The target was SsrA-binding protein from Pelotomaculum thermopropionicum, which helps rescue stalled ribosomes. The site lay across several of its strands and the adjoining loops and helices, where leucine and methionine side chains sat among polar and charged ones.

Target sequence: MAVKVVTENRRARHEYHILETFEAGLALRGTEVKSLRAGKASLQDSFARVENGELLLYNMHISPYEQGNQFNHEPKRTRRLLMHKYEILRLMGKTREKGLALIPLKVYFKNGLAKIELALAKGKKIYDRREDIASRDARREIDRAIKERMRLH

Starting minibinder, 88 residues: MTEENIEEIRKVIEKLIFEDLEVILINYPKDRTITDTNNIDDRNWLYIWYGDEFLPFDLDPLNLKGYKVSEDSAEIVFPKYTVIVKKL

Here is the predicted structure of the unmutated complex.
Amino acid sequence: MAVKVVTENRRARHEYHILETFEAGLALRGTEVKSLRAGKASLQDSFARVENGELLLYNMHISPYEQGNQFNHEPKRTRRLLMHKYEILRLMGKTREKGLALIPLKVYFKNGLAKIELALAKGKKIYDRREDIASRDARREIDRAIKERMRLH
Amino acid sequence: MTEENIEEIRKVIEKLIFEDLEVILINYPKDRTITDTNNIDDRNWLYIWYGDEFLPFDLDPLNLKGYKVSEDSAEIVFPKYTVIVKKL
């Protein structure tokens, strides 16, 4: 069976430096599977964390399923990502560093099962731009001060 | 438990997914019998459909306390519960 991508987190790839990627299963309810197959999901502003030995995915939106009456799901409920315990422990150790986050990059179906491509990521552009701007501004101020002193002579 | 033990379990389950099945859960959190379909992924997660849920079971050597397989069944012992998949 082929892999079928449902949706991607395109903004994440622009805002983060991707250090590693992992495949995780995604624990879903039946109504969520149906909505996901219809493409009615968003990874915008979603993230994962290791809590109490579990890997949890926050803020993933899966729209209610139209035929899902009283058994429908809460669209942004916290969901369990499925990885082996030793892998979760390694991720917990890695995310103890400041500036590192677990960001979902895409959700897809593989052999009929929902999967998440999860990234260990670092905010690359924001750190680089702020340091570069501050450093250049400080240098320009110093250069102007030096030139003004030379002119007053 | 070893990776070879997990593969032995996997082979029986993969054969059984084409059959009418019974799944017996002991102490999860109570005893239950399920006749819905199941699936096993390429990372040895066993998924069992129950009502509106997929119940996921991690077939990892570090998670299992024992197992027993036959031509038509697999019994999988976890620390606090047991899962039995068998042909009807």

All structures and outcomes here were computed, and none rests on a binding measurement. Each design was made by editing the running best, initially the starting minibinder, and was compared with it.

The first design carried D41F, replacing a strand aspartate that formed a salt bridge with target K115. It ranked far worse. No reliable binding pose emerged, plausibly because phenylalanine cannot supply the charge that paired with the lysine.

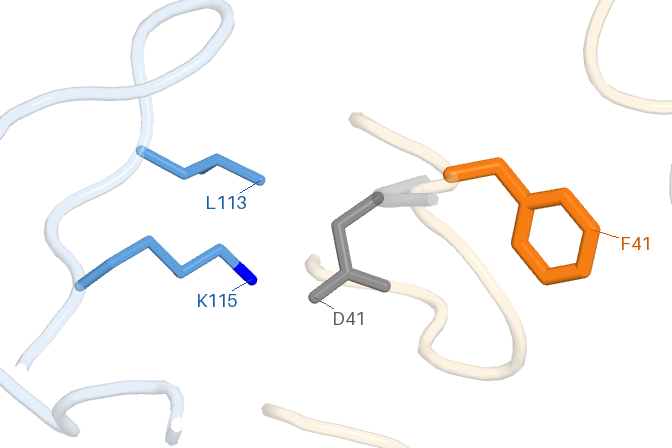
D41F overlaid on the earlier pose near target L113 and K115, with the old side chain gray, the new one orange and target residues blue. Here and below, any dashes link polar atoms that lie close in one sampled model; the text goes by what most predictions agree on, which may be fewer bonds.

R43T+D52E+P56V changed three contact points. Binder R43 had a backbone hydrogen bond to target H84 and a salt bridge with E87, binder D52 hydrogen-bonded to the backbone of target G30 and T31, and binder P56 rested on target L82. The modelled interface deteriorated sharply. The binder's placement became uncertain, and no single edit could be blamed.

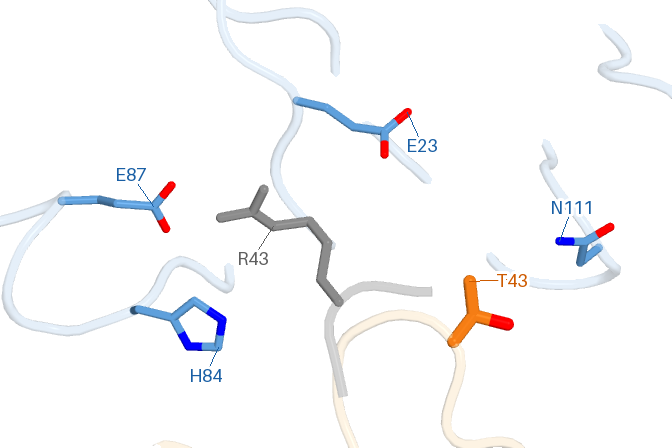
R43T overlaid on the earlier pose, with target E23, H84, E87 and N111.

R43N altered only the loop arginine that engaged target H84 and E87. The edit was predicted to impair binding severely. New contacts could not be assigned, but the shorter, neutral asparagine probably could not replace the salt bridge.

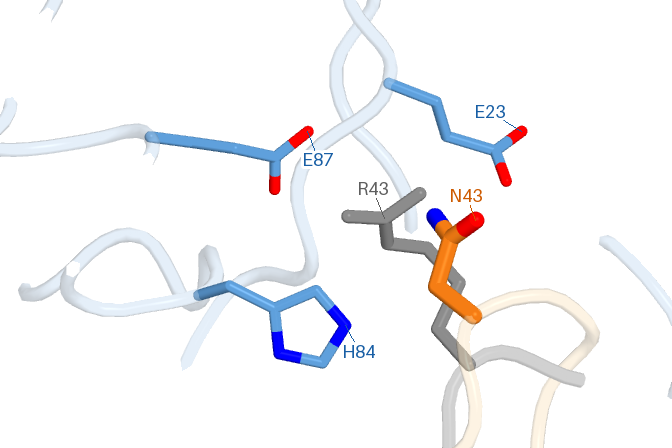
R43N with target E23, H84 and E87.

D42W replaced the neighboring aspartate, which paired with target K110 while lying near the like-charged E23. The modelled interaction became much weaker. The pose was unresolved, perhaps through lost charge, added bulk or both.

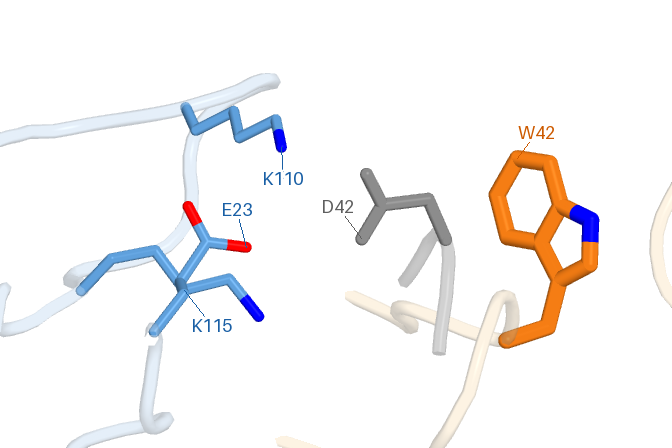
D42W overlaid on the earlier pose, with target E23, K110 and K115.

D42E+R43D+W45F edited the partners of target K110 and E87, along with a strand tryptophan lying against target L82 and M83. This design ranked far worse and had no dependable pose. An acid facing target E87 and a smaller aromatic ring could both have contributed.

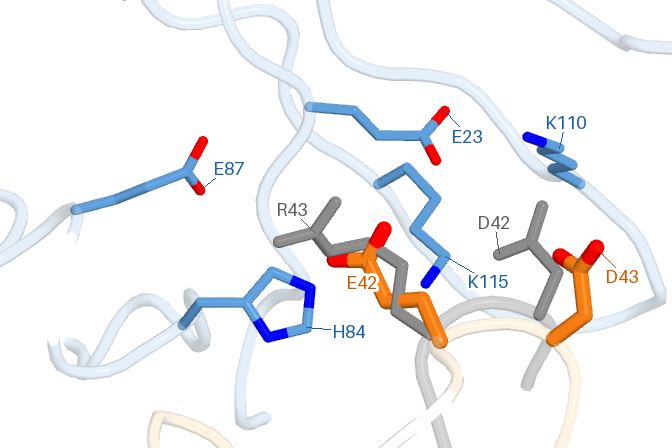
D42E and R43D with target E23, H84, E87, K110 and K115.

D42E alone lengthened the acid paired with target K110 by one methylene group. The modelled interface deteriorated greatly, leaving the binder's position in doubt. Negative charge was apparently insufficient, and this edit could by itself have accounted for the preceding result.

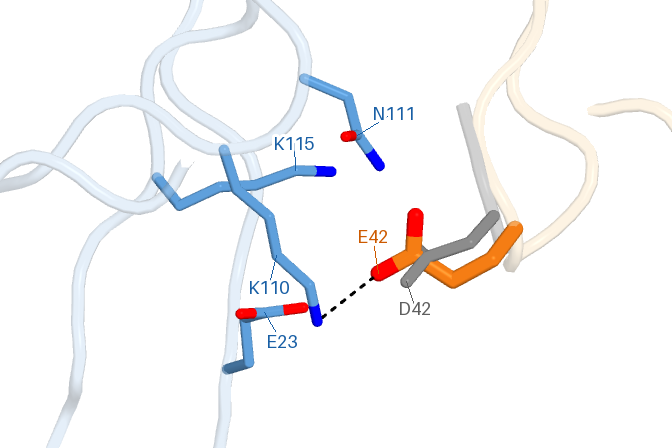
D42E with target E23, K110, N111 and K115.

D42T put a small, neutral residue in place of the same aspartate, near target K110 and E23. Predicted binding was strongly impaired, with no trustworthy pose. Together, the tryptophan, glutamate and threonine variants suggested that this position needed both the charge and the short reach of aspartate.

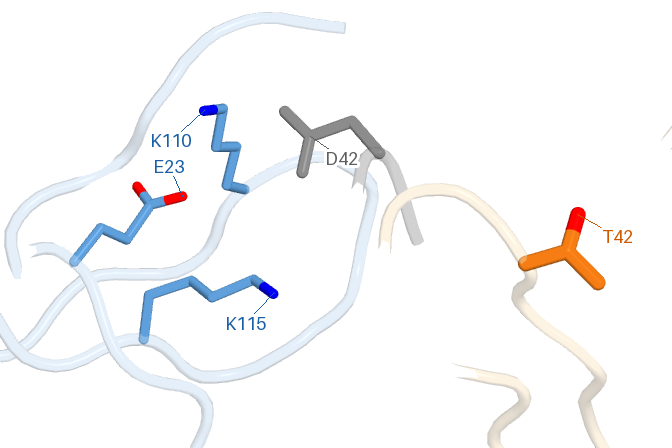
D42T overlaid on the earlier pose, with target E23, K110 and K115.

D41Q+D52K+D58L removed aspartates that respectively paired with target K115, hydrogen-bonded to the G30 and T31 backbone, and hydrogen-bonded to and leaned on H84. The design ranked far worse. It could not be placed reliably, possibly because several polar anchors were lost at once.

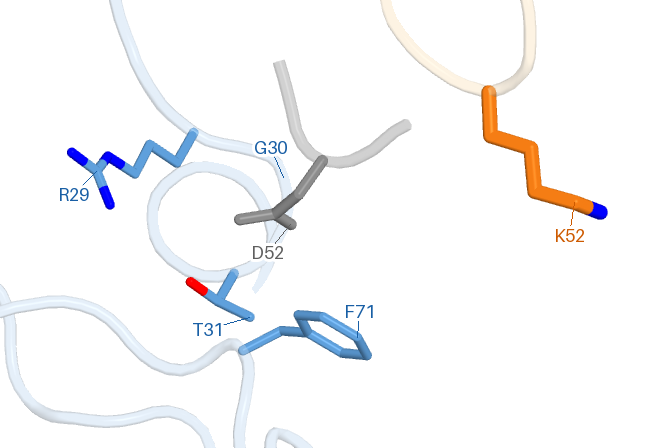
D52K overlaid on the earlier pose, with target R29, G30, T31 and F71.

F54T replaced a strand phenylalanine that only grazed target L28. The modelled interaction became much stronger, and this design became the running best. Binder T54 hydrogen-bonded to the backbone of target L28, suggesting that a small hydroxyl-bearing side chain suited this loop better than a large nonpolar ring.

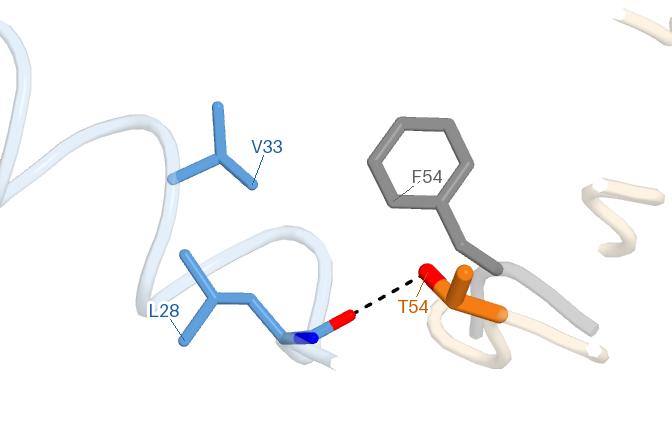
F54T with target L28 and V33.

With F54T carried forward, D58S shortened the strand residue that lay against target H84 and hydrogen-bonded to it. The result ranked far worse, and its pose was uncertain. Serine can also form hydrogen bonds, but probably lacked the reach or charge to hold the histidine.

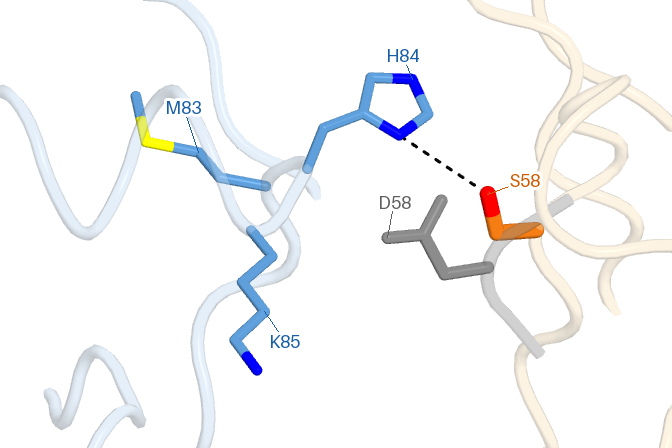
D58S with target M83, H84 and K85.

K80D reversed the charge of a binder loop residue with no consistent target contact. The ranking was essentially unchanged, and the edit was not kept. The aspartate also made no lasting contact, which likely explained the indifference.

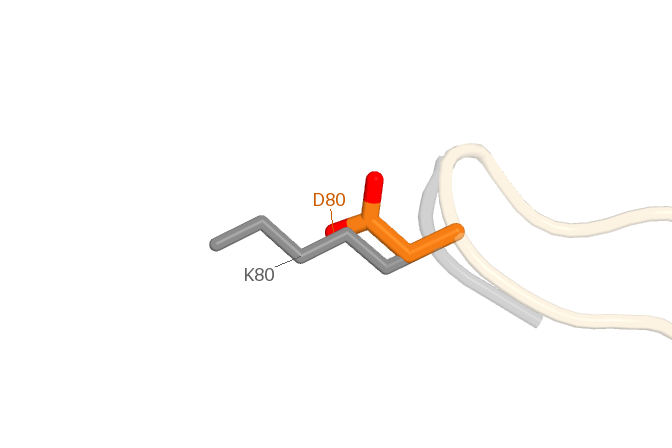
K80D, with no target residue close enough to draw.

D36A replaced a strand aspartate that had no persistent contact with the target. The modelled interface improved, making D36A+F54T the running best. The alanine had none either, although nearby binder N39 regained the contact with target L113 seen in the starting design. Any benefit was presumably indirect, and the contacts did not establish its cause.

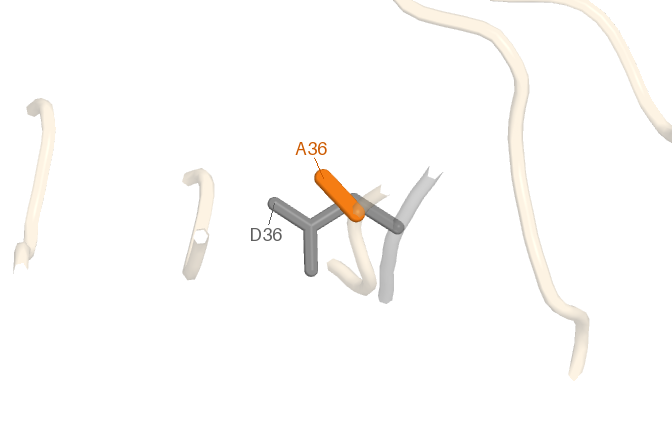
D36A, with no target residue in drawing range.

N39Y+W45V+D52Y changed the asparagine on target L113, the tryptophan on target L82 and M83, and the aspartate bonded to target G30 and T31. By now that aspartate also lay against target R29 and shared a backbone-to-backbone hydrogen bond with G30. The combination was predicted to impair binding heavily. No clear pose remained, and the effects of the three edits could not be separated.

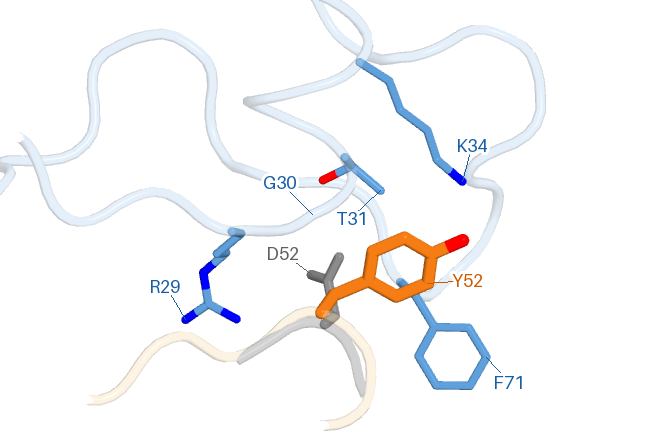
D52Y overlaid on the earlier pose, with target R29, G30, T31, K34 and F71.

W45K exchanged just the tryptophan covering target L82 and M83. The modelled interaction weakened drastically and gave no dependable pose. A flexible, charged lysine was probably a poor substitute for a broad ring on this hydrophobic patch.

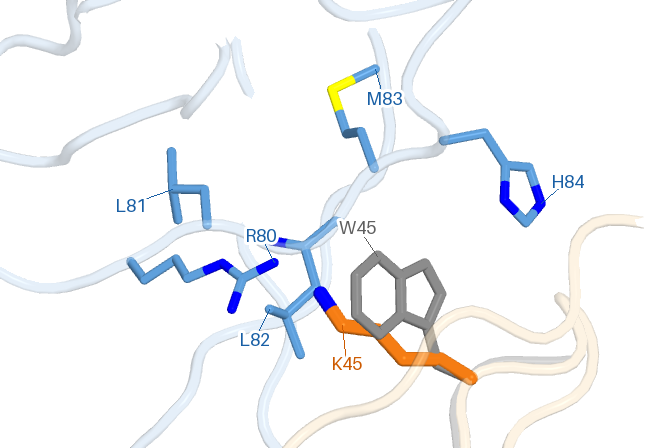
W45K overlaid on the earlier pose, with target R80, L81, L82, M83 and H84.

Y47D+P56Y+D58S replaced the tyrosine spanning target L82 and L113, the proline on L82 and the aspartate at H84. It ranked far worse, with its placement unresolved. D58S had already been damaging alone, so any further cost of an acid beside the leucines, or of extra bulk at position 56, remained unknown.

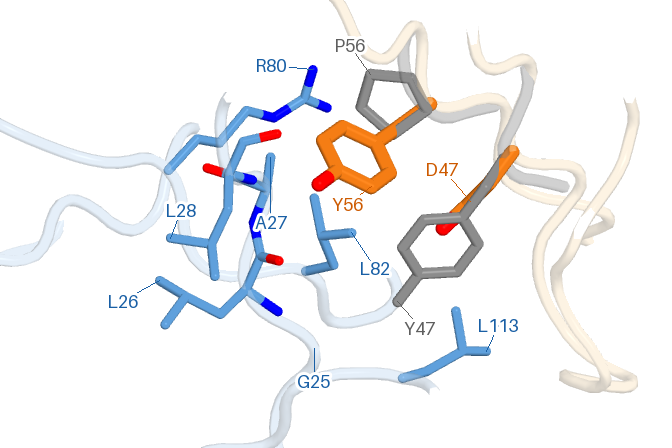
Y47D and P56Y overlaid on the earlier pose, with target residues including L28, R80, L82 and L113.

D42Y+D52Q+D60L removed loop aspartates that contacted target K110, the R29 to T31 segment and H84, respectively. The modelled interface deteriorated severely, and no new contacts could be trusted. The earlier single edits made position 42 a likely contributor, without clearing the other two.

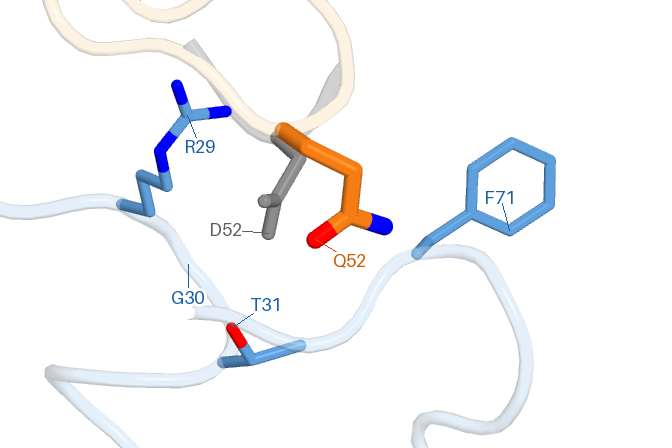
D52Q overlaid on the earlier pose, with target R29, G30, T31 and F71.

R43Y put an aromatic ring in place of the arginine that engaged target H84 and E87. The modelled interaction was much weaker and the pose indefinite. As with asparagine, loss of the positive charge facing target E87 was a plausible cause.

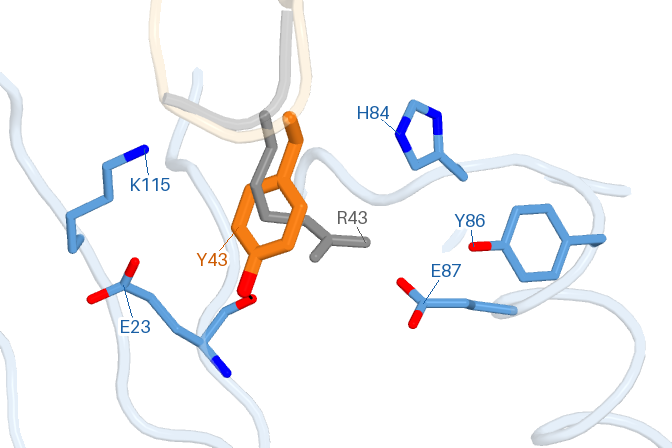
R43Y with target E23, H84, Y86, E87 and K115.

F18G+W49F+L88I changed two loop residues without regular target contacts and a strand tryptophan resting on target L113. The design ranked better and became the running best. Binder F49 only brushed target L113, while binder G18 and I88 made no sustained contact. These contacts did not explain the gain, and no one edit could be credited.

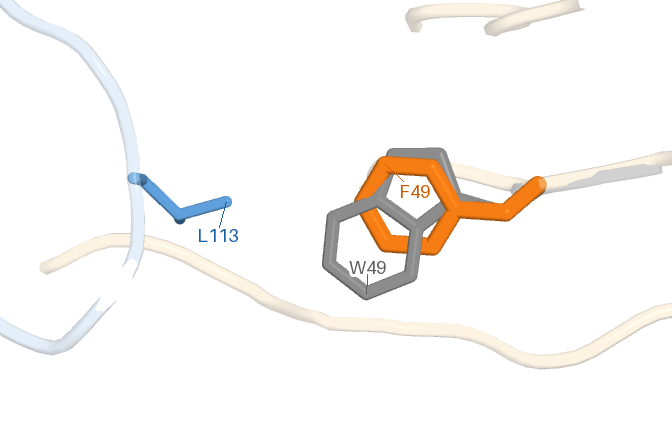
W49F with target L113.

The best design overall was therefore F18G+D36A+W49F+F54T+L88I. It ranked far better than the start and had a confidently predicted interface.

Final sequence: MTEENIEEIRKVIEKLIGEDLEVILINYPKDRTITATNNIDDRNWLYIFYGDETLPFDLDPLNLKGYKVSEDSAEIVFPKYTVIVKKI

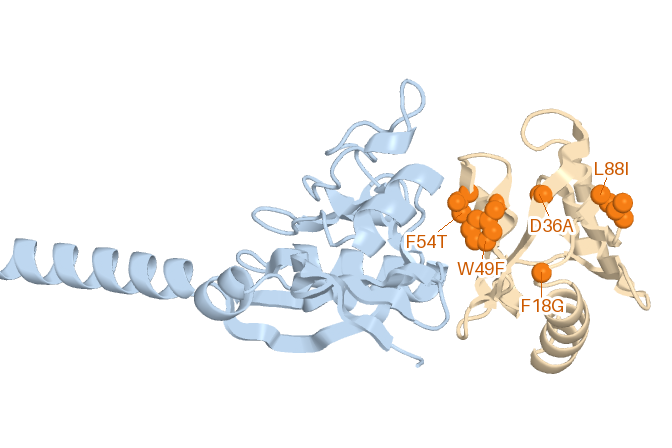
The final complex, with the target pale blue, the binder pale orange and side chains that differ from the start as orange spheres.

Overall, the predictions favored a binder that covered the target's hydrophobic L82, M83 and L113 and met the surrounding polar groups closely. Binder W45, Y47, P56 and N39 supplied the cover, although only the large aromatic at position 45 was tested alone. Around it, the preferred binder residues were aspartate at 41 for target K115, aspartate specifically at 42 for target K110, arginine at 43 for target E87 and aspartate at 58 for target H84. At 54, a small hydrogen-bonding threonine was favored for the backbone of target L28. Binder D52 and D60 also made contacts, but their individual importance was not isolated.

The predictions disfavored removing the salt bridges, lengthening the acid at 42, shortening position 58 to serine and placing lysine on the hydrophobic patch. They left the most room for change where the binder touched the target lightly or had no steady contact.